# Shaping a minibinder against a peptidoglycan recognition protein domain

The target is a peptidoglycan recognition protein family domain-containing protein from a Desulfobacteraceae bacterium, and the sequence used may represent just one domain. The binding site combines nonpolar and charged helical surfaces with neighboring loops.

Target sequence: MKEIKKIILHCSDSDFGSVSVIDEWHKNRGWDGIGYHYVITNGVQESCRPYKGSNDGIIQEGRNIEKQGAHVRGHNSDSIGICLIGKHHFTGKQMFDALPTLLNVLLSSYKLTPDNIFGHNEFNPEKTCPNFNVNDLRNLLKGMTNDIPGKSV

Starting binder, a helical design of 78 residues: MDEEEELLEELYNLDPDASPRETLAAIAKILEKFGYTKSLKVVRAAASSDDEGDEQSVNSAFFRIQGELYREMKEKQQ

This is the structural model for those sequences.
Amino acid sequence: MKEIKKIILHCSDSDFGSVSVIDEWHKNRGWDGIGYHYVITNGVQESCRPYKGSNDGIIQEGRNIEKQGAHVRGHNSDSIGICLIGKHHFTGKQMFDALPTLLNVLLSSYKLTPDNIFGHNEFNPEKTCPNFNVNDLRNLLKGMTNDIPGKSV
Amino acid sequence: MDEEEELLEELYNLDPDASPRETLAAIAKILEKFGYTKSLKVVRAAASSDDEGDEQSVNSAFFRIQGELYREMKEKQQ
Repeated sequence: MKEIKKIILHCSDSDFGSVSVIDEWHKNRGWDGIGYHYVITNGVQESCRPYKGSNDGIIQEGRNIEKQGAHVRGHNSDSIGICLIGKHHFTGKQMFDALPTLLNVLLSSYKLTPDNIFGHNEFNPEKTCPNFNVNDLRNLLKGMTNDIPGKSV
Repeated sequence: MDEEEELLEELYNLDPDASPRETLAAIAKILEKFGYTKSLKVVRAAASSDDEGDEQSVNSAFFRIQGELYREMKEKQQ
């Protein structure tokens, strides 16, 4: 992997999933396993299983962060790929907890800003992935980083 | 347990199978319960949109609601 310059958001286009499930799907297509670095679960990790809150909003590590991902042609060499399990619906734990938490950690760790976060569809306009407006997410994160520093005790 | 932790716990436990309309209504009830009137306006604006059946619009509304809620929580701490 080159120096990380951006984070790219995806959805799984499914109502269930996990790192293990996506890894199997990618291998069955003849690929070298999971192309994303992180997966955020939605409480249904396998097909035909009931929702479990303990499996919702879990940040799973996919491909090793030091390795080039396989998630957007032309952008894999300098980006982190994050996949939210979901198609048209995402849970409160995913959207209010896991996603902002992971992004704030990655922005800090790699000295990035919210302007370095993109949706898959911003590179492939024919796609709807990740099925939410990433500009609204960037604006949320900018508001958090531009706040007045914590007051002295 | 402070009220901010209770608020977040309720947002984390939103019904994952609820419709877009039901989800926005649930968020509105939570914000009203805890007295976040500025954030409540954002939720009600999203709920009154002609796109209320559009899951992508609801997904994006989460970020706008969170942004206003974060600001409103900071104001109440000052």

All structures and binding outcomes described here are computed, and none is measured. Each mutant is made from, and compared with, the best design up to that point, called the parent.

## Helix 4 and the edges of the site

The first mutant combines p.Glu55His and p.Gln56Ile, a change predicted to increase the binder's affinity for the target. Both residues lie in helix 4. His55 rests against target His88, as the glutamate does. Gln56 reaches only target Asn131, whereas Ile56 also meets Thr128 and Phe132, and binder Asn59 gains contact with Phe132 too. A branched hydrocarbon plausibly fits this partly aromatic patch better than an amide, although the histidine may share the credit. Both replacements are carried forward.

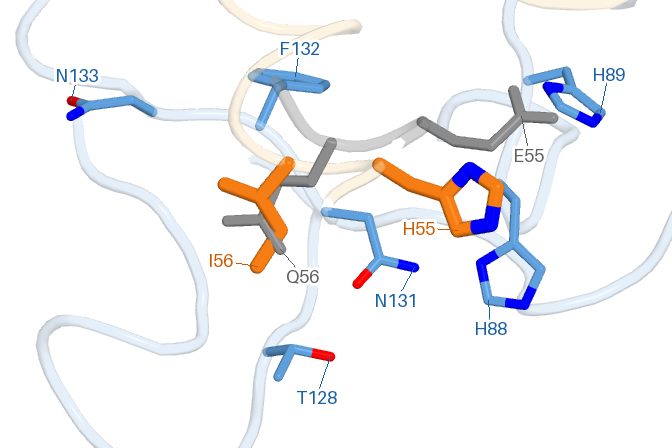
Replacements p.Gln56Ile and p.Glu55His near target His88, Thr128, Asn131 and Phe132, with old side chains gray, new ones orange and target residues blue. Here and below, any dashes link polar atoms that lie close in one sampled model; some don't hold up in repeat predictions, and the text doesn't count them.

Taken as a set, p.Asn13Asp, p.Pro20Ala and p.Asn59Arg appear in the model to disfavor binding strongly. No reliable placement of the binder emerges. In the parent, Asn13 of helix 1 only grazes target Lys93, and Pro20 of helix 2 grazes His88 and His89. Asn59 of helix 4 is far more engaged, hydrogen bonding to the backbone of target His88 and Asn131 while lying against Phe90 and Phe132. A long, charged arginine is unlikely to reproduce that fit, making it the main suspect.

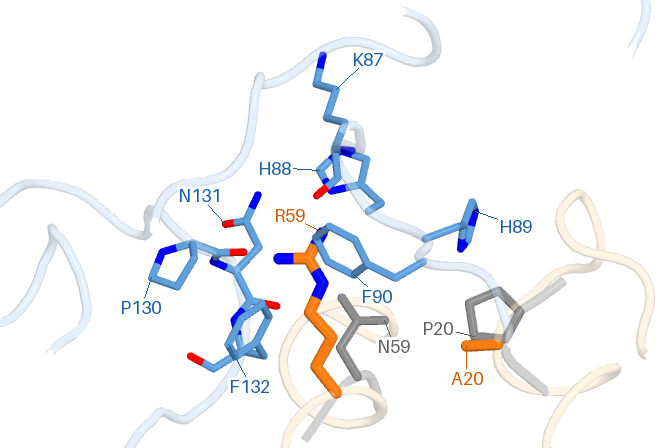
Replacements p.Asn59Arg and p.Pro20Ala, overlaid on the parent's pose, near target His88, His89, Phe90, Asn131 and Phe132.

If the binder undergoes p.Leu14Gln, p.Tyr70Gln and p.Lys74Leu, its complex with the target is expected to form much less readily. In helix 4, Gln70 keeps the tyrosine's contact with target Met144, but Leu74 cannot maintain the lysine's salt bridge to Asp147. Loop residue 14 loses its light touch on target Phe96, and binder Leu11 also leaves that ring. The loss may reflect both the missing charge pair and the thinner nonpolar cover.

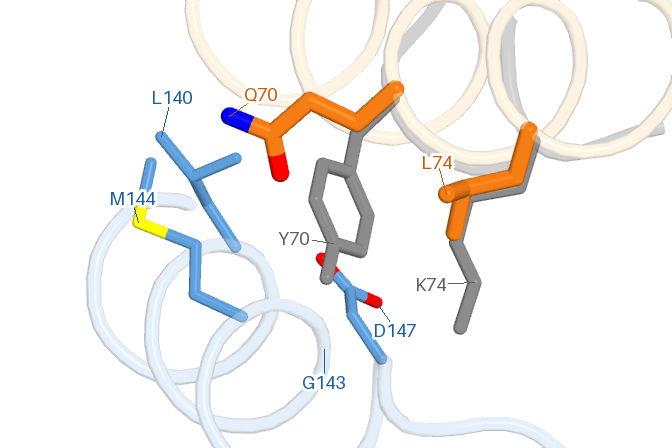
Replacements p.Tyr70Gln and p.Lys74Leu with target Leu140, Met144 and Asp147.

The predicted result of p.Leu11Lys, p.Asn59Asp and p.Ser60Glu is much poorer binding. The model cannot place this mutant with confidence. In the parent, Leu11 of helix 1 covers target Phe96, while Asn59 and Ser60 of helix 4 hydrogen bond to the target's backbone, the serine at Asn133. All three become charged. Aspartate resembles asparagine in shape but lacks its hydrogen bond donor, and charges are costly to bury, so any of these replacements could be responsible.

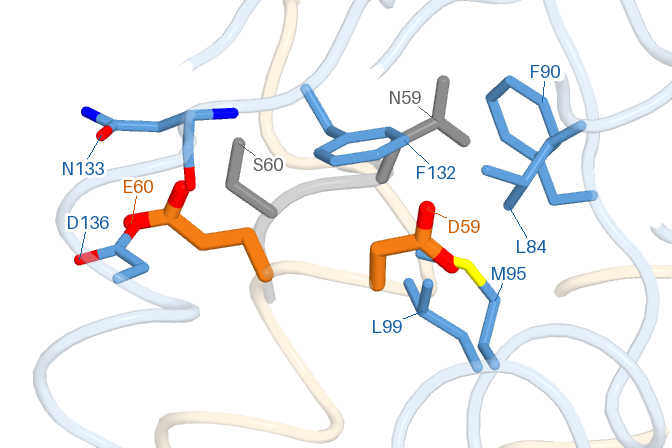
Replacements p.Asn59Asp and p.Ser60Glu, superimposed on the parent's pose, near target Phe90, Phe132, Asn133 and Asp136.

Within helix 4, the change p.Gly67Ala with p.Lys74Arg raises the computed affinity. Gly67 scarcely reaches target Leu140, but alanine's methyl group settles against it, and binder Tyr70 gains contact with the same leucine. Arg74 preserves the salt bridge to target Asp147 and also lies closely against that residue. Alanine generally stabilizes a helix relative to glycine, so folding and fit may both contribute. The pair passes into the new parent.

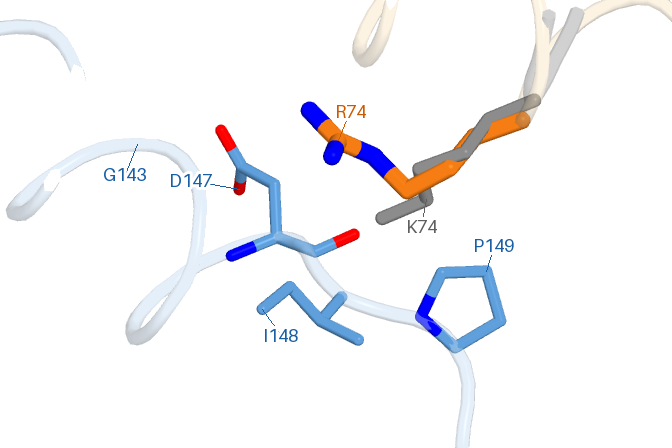
Replacement p.Lys74Arg beside target Gly143 and Asp147.

## The surfaces around target Phe96 and Asp136

Together, p.Tyr12Gln and p.Arg64Phe appear, by prediction, to weigh heavily against binding. Tyr12 of helix 1 contacts target Phe96 and Asp97 and forms a backbone-to-backbone hydrogen bond with Lys93. Gln12 retains only the Asp97 contact. In helix 4, Phe64 still touches target Asp136 but cannot form the arginine's salt bridge. Leaving a carboxylate beside a nonpolar ring is a likely cost, though the two effects cannot be separated.

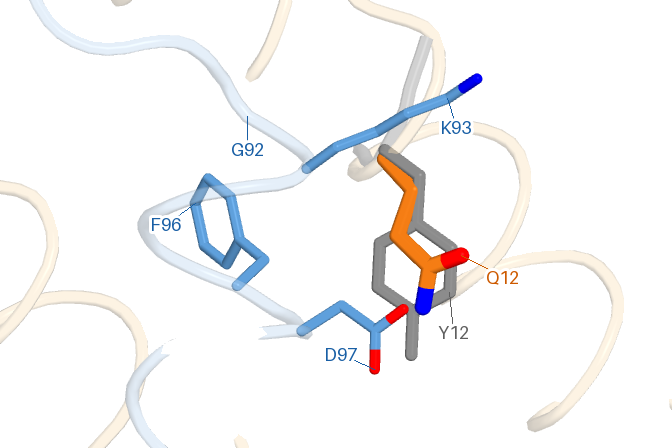
Replacement p.Tyr12Gln with target Lys93, Phe96 and Asp97.

With p.Ile56Glu and p.Phe62Arg, both in helix 4, the modelled complex forms far less readily. Glu56 keeps target Asn131 but gives up Thr128 and Phe132. Arg62 stays against target Met95 and hydrogen bonds to the backbone of Phe90, yet loses the phenylalanine's contact with Phe96. Binder Ile27, Asn59 and Phe63 lose their contacts with target Phe96, Phe132 and Leu140, respectively. New hydrogen bonds, including one from binder Gln66 to the target's Phe96 backbone, apparently cannot repay so much lost nonpolar contact.

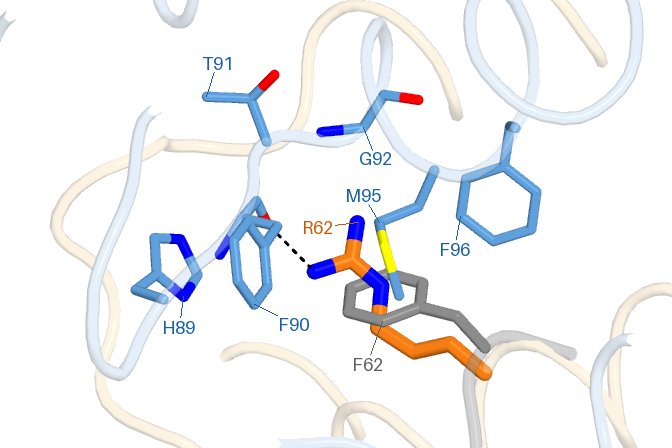
Replacement p.Phe62Arg among target Phe90, Met95 and Phe96.

For p.Asn13Leu and p.Ala67Leu, the forecast is much weaker binding. Position 13 in helix 1 loses its faint contact with target Lys93. Leu67 in helix 4 reaches target Phe96 as well as Leu140, but the whole binder shifts. Its Leu11 and Tyr12 come off target Phe96, and its Ser60 no longer rests on Asn133. The leucine at 67 probably acts as a wedge in a space that suits a methyl group.

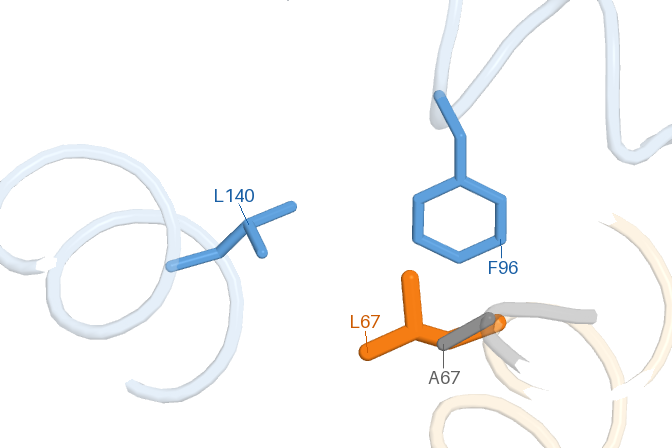
Replacement p.Ala67Leu with target Phe96 and Leu140, the parent overlaid on the mutant's pose.

Introducing p.Tyr12Phe, p.His55Ser and p.Arg64His sharply decreases the predicted affinity. In helix 1, Phe12 still lies against target Phe96 and Asp97 and touches Lys93, but the backbone hydrogen bond is gone. In helix 4, the short Ser55 hardly reaches target His88, and His64 offers Asp136 a hydrogen bond in place of a salt bridge. Binder Tyr70 also loses target Leu140. Both replacements of Arg64 thus accompany large losses, suggesting, without isolating, a need for positive charge.

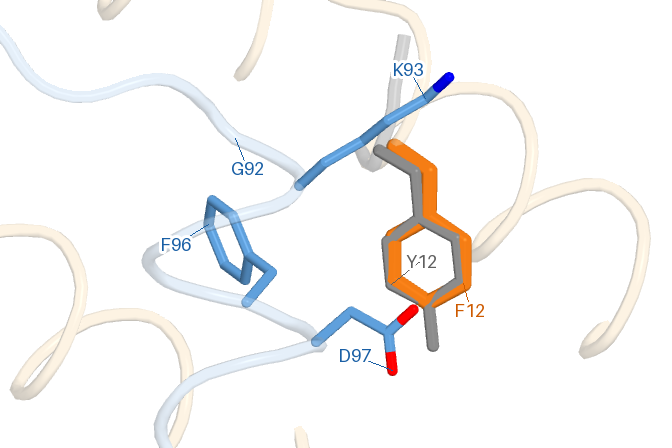
Replacement p.Tyr12Phe facing target Lys93, Phe96 and Asp97.

Considered as a pair, p.Leu11Ile and p.Ile56Phe appear roughly binding-neutral in the model. Ile11 in helix 1 covers target Phe96 as leucine does, and binder Tyr12 gains contact with Lys93. Phe56 in helix 4 trades target Thr128 for Asn133 while keeping Asn131 and Phe132. Both positions seem to accept more than one hydrophobic shape. The parent is retained.

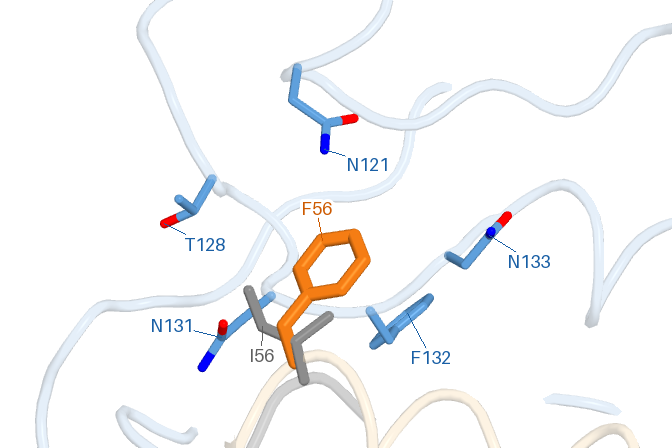
Replacement p.Ile56Phe near target Thr128, Asn131, Phe132 and Asn133.

## Helices 1 to 3 and the binder's framework

If the binder undergoes p.Pro20Gly, the complex is predicted to form more readily. Pro20 in helix 2 rests on target His89 in the current parent, whereas glycine makes no lasting contact. The contacts do not explain the gain, though removing the rigid ring may let the backbone settle. This replacement is tested alone, so the credit is its own, and it is kept.

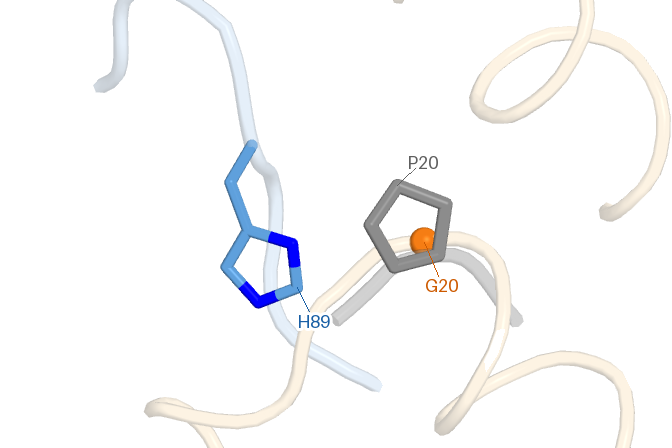
Replacement p.Pro20Gly beside target His89.

The computed verdict on p.Tyr12Arg, p.Phe62Ile and p.Gln77Asn is improved binding. Arg12 in helix 1 gives up the tyrosine's contact with target Phe96 but gains a salt bridge to Asp97 and a backbone hydrogen bond with Lys93. In helix 4, Ile62 preserves the contacts with target Met95 and Phe96, and position 77 stays clear of the target. Binder Phe63 loses target Leu140. The new charge pair is the likeliest benefit, though it is not tested separately. All three replacements enter the parent.

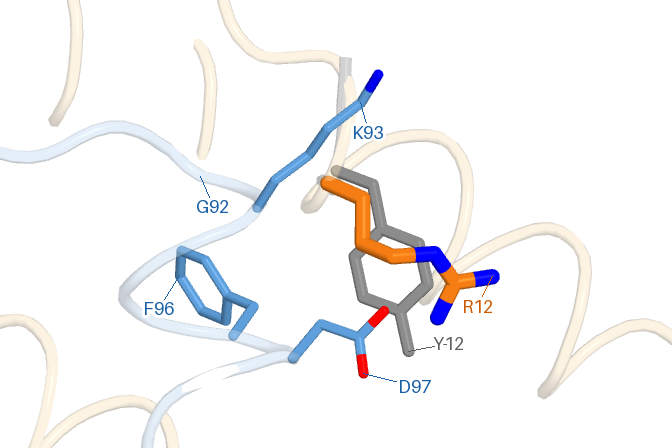
Replacement p.Tyr12Arg with target Lys93, Phe96 and Asp97.

Within the binder, p.Glu6Lys, p.Arg44Glu and p.Asp51Ser leave the expected affinity essentially unaltered. These residues lie in helix 1, helix 3 and a loop, and none holds a contact with the target before or after. Charge seems to matter little where it has no partner across the interface.

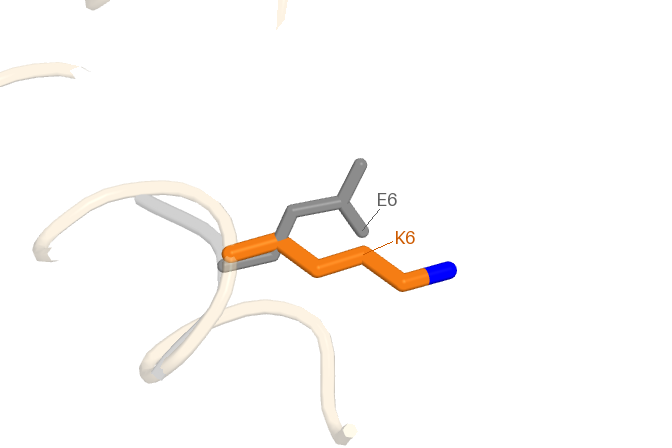
Replacement p.Glu6Lys, with no target residue near enough to draw.

In combination, p.Leu11Asp and p.Phe63Ser are modelled as strongly disfavoring binding. In the parent, Phe63 of helix 4 sits among target Met95, Leu99, Phe132, Asp136 and Leu137, while Ser63 holds none of them. The binder adopts a different pose, in which Asp11 of helix 1 abandons target Phe96 and forms a salt bridge with Lys52. Removing two hydrophobic supports probably leaves too little to hold the original arrangement.

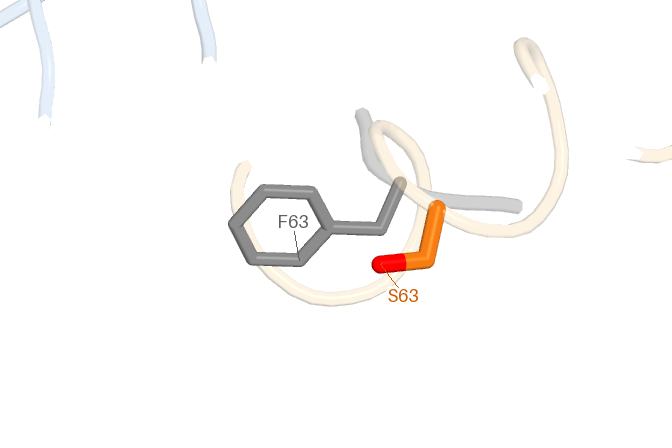
Replacement p.Phe63Ser, with the parent overlaid on the mutant's pose and no target residue within drawing range.

A binder carrying p.Arg44Glu and p.Asp50Phe should, by prediction, form its complex about as readily as the parent. Neither the helix 3 position nor the loop position engages the target in either version. The added aromatic ring presumably has nothing on the target to cover.

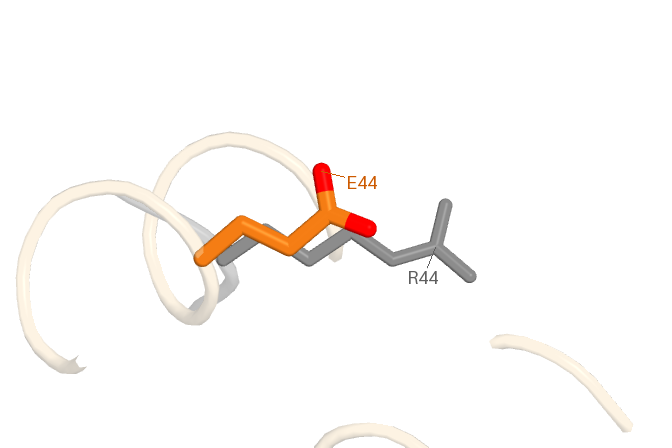
Replacement p.Arg44Glu, shown without target residues because none lies close by.

The prediction for p.Arg21Ile is that binding is largely unaffected. Although it adjoins Gly20 in helix 2, residue 21 forms no persistent target contact as either arginine or isoleucine, which may explain the indifference.

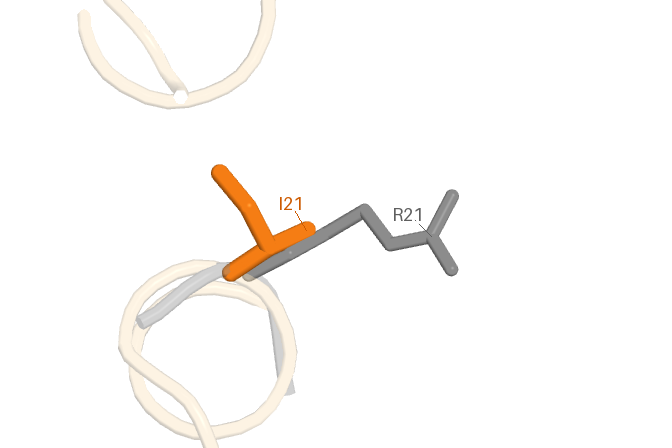
Replacement p.Arg21Ile, with no target residue close enough to appear.

The double change p.Lys41Ala and p.Ser57Gly does not appreciably alter the computed affinity. Position 41 in helix 3 and position 57 in helix 4 stay off the target, with old and new side chains alike. Even on the main binding helix, the direction a residue faces appears to matter. The parent remains the same.

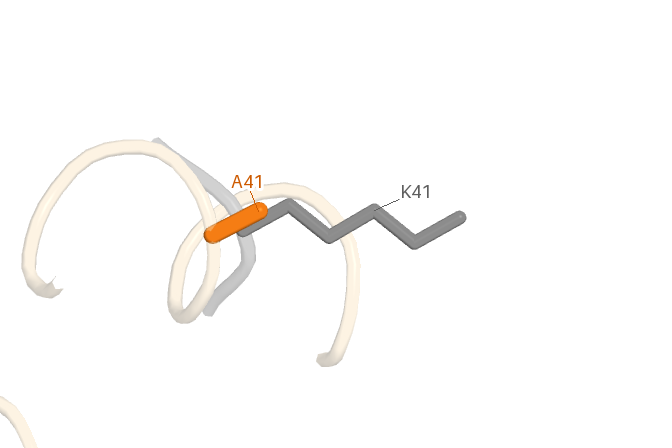
Replacement p.Lys41Ala, with no target residue in the close-up.

## The target's helical face

Taken together, p.Leu11Ile, p.Arg12Gln and p.Gln66Arg appear in the calculation to disfavor binding strongly. In helix 1, Ile11 keeps target Phe96 and belongs to an earlier neutral pair, so it is an unlikely cause. Gln12 still touches target Asp97 but loses the salt bridge and the backbone bond to Lys93. In helix 4, Arg66 remains against target Phe96 and Leu140, but its hydrogen bond moves from the backbone of Met95 to that of Phe96. Binder Leu14, Ile62 and Tyr70 lose target Phe96, Met95 and Leu140, respectively, although Tyr70 gains Asp147. Both the lost charge pair and crowding by Arg66 may contribute.

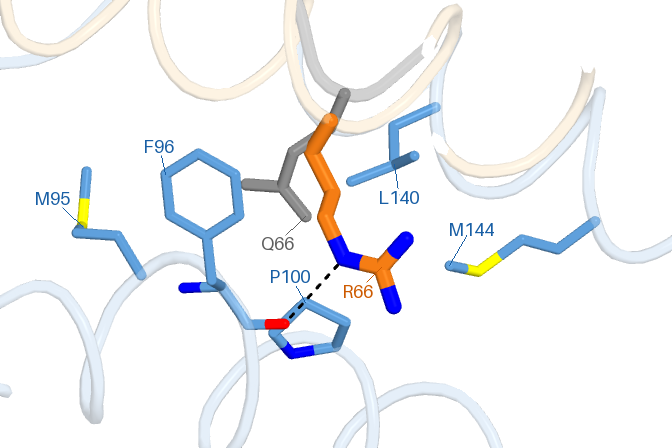
Replacement p.Gln66Arg among target Met95, Phe96 and Leu140.

If the binder receives p.Ala18Thr, p.Ser19Asp and p.Phe63Val, the complex is expected to form far less readily. The loop replacements alter little: residue 18 still brushes target His89, and residue 19 stays out of contact. Val63 in helix 4 keeps target Asp136 and Leu137 but no longer reaches Met95, Leu99 or Phe132, and binder Ile56 also loses Phe132. Valine is hydrophobic but probably too short to fill this pocket.

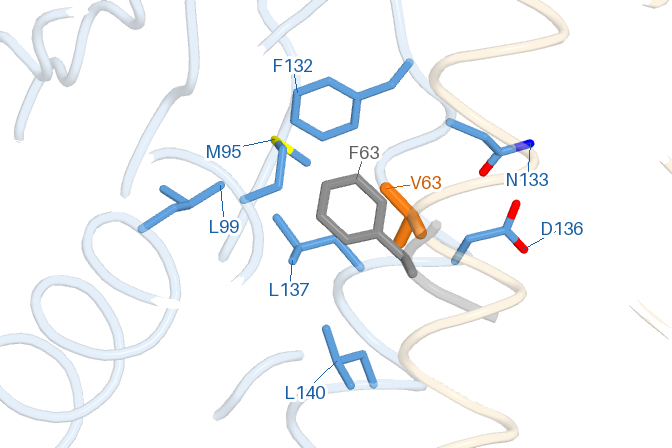
Replacement p.Phe63Val among target Met95, Leu99, Phe132, Asp136 and Leu137.

## The assembled interface

The best design carries p.Tyr12Arg, p.Pro20Gly, p.Glu55His, p.Gln56Ile, p.Phe62Ile, p.Gly67Ala, p.Lys74Arg and p.Gln77Asn. It is predicted to bind far better than the starting binder, with a confidently modelled interface.

Final sequence: MDEEEELLEELRNLDPDASGRETLAAIAKILEKFGYTKSLKVVRAAASSDDEGDHISVNSAIFRIQAELYREMREKNQ

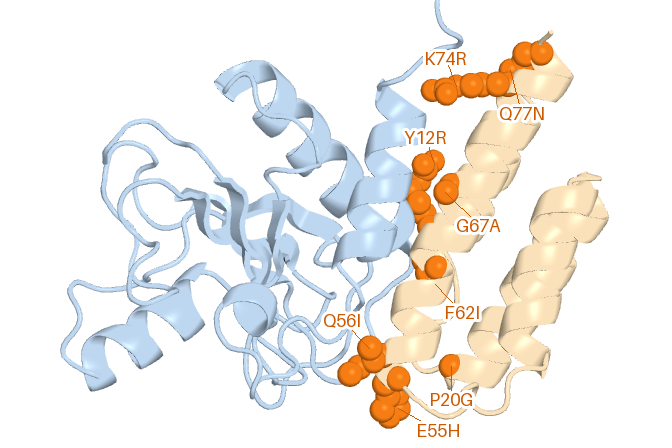
The final complex, with the target pale blue, the binder pale orange and side chains that differ from the start as orange spheres.

The predictions favor a hydrophobic center carried by helix 4. Binder position 63 calls for a large side chain such as phenylalanine among target Met95, Leu99, Phe132 and Leu137. Nonpolar residues suit position 56 by target Phe132, position 62 by Met95 and Phe96, and positions 11, 14 and 27 around Phe96. Target Leu140 is best served by a small alanine at 67, with Tyr70 alongside.

Around this center, the predictions favor arginines at binder positions 12, 64 and 74, paired with target Asp97, Asp136 and Asp147. Neutral polar Asn59, Ser60 and Gln66 supply hydrogen bonds to the target's backbone, while His55 rests on target His88. Glycine is preferred to proline at binder position 20.

Since most replacements are tested in groups, the cautions are inferences. The models argue against placing charges on the nonpolar patches or the backbone-bonding positions, removing the partners of the target's aspartates, shrinking residue 63, or enlarging residue 67 to leucine. Replacements away from the interface mostly leave predicted binding where it is.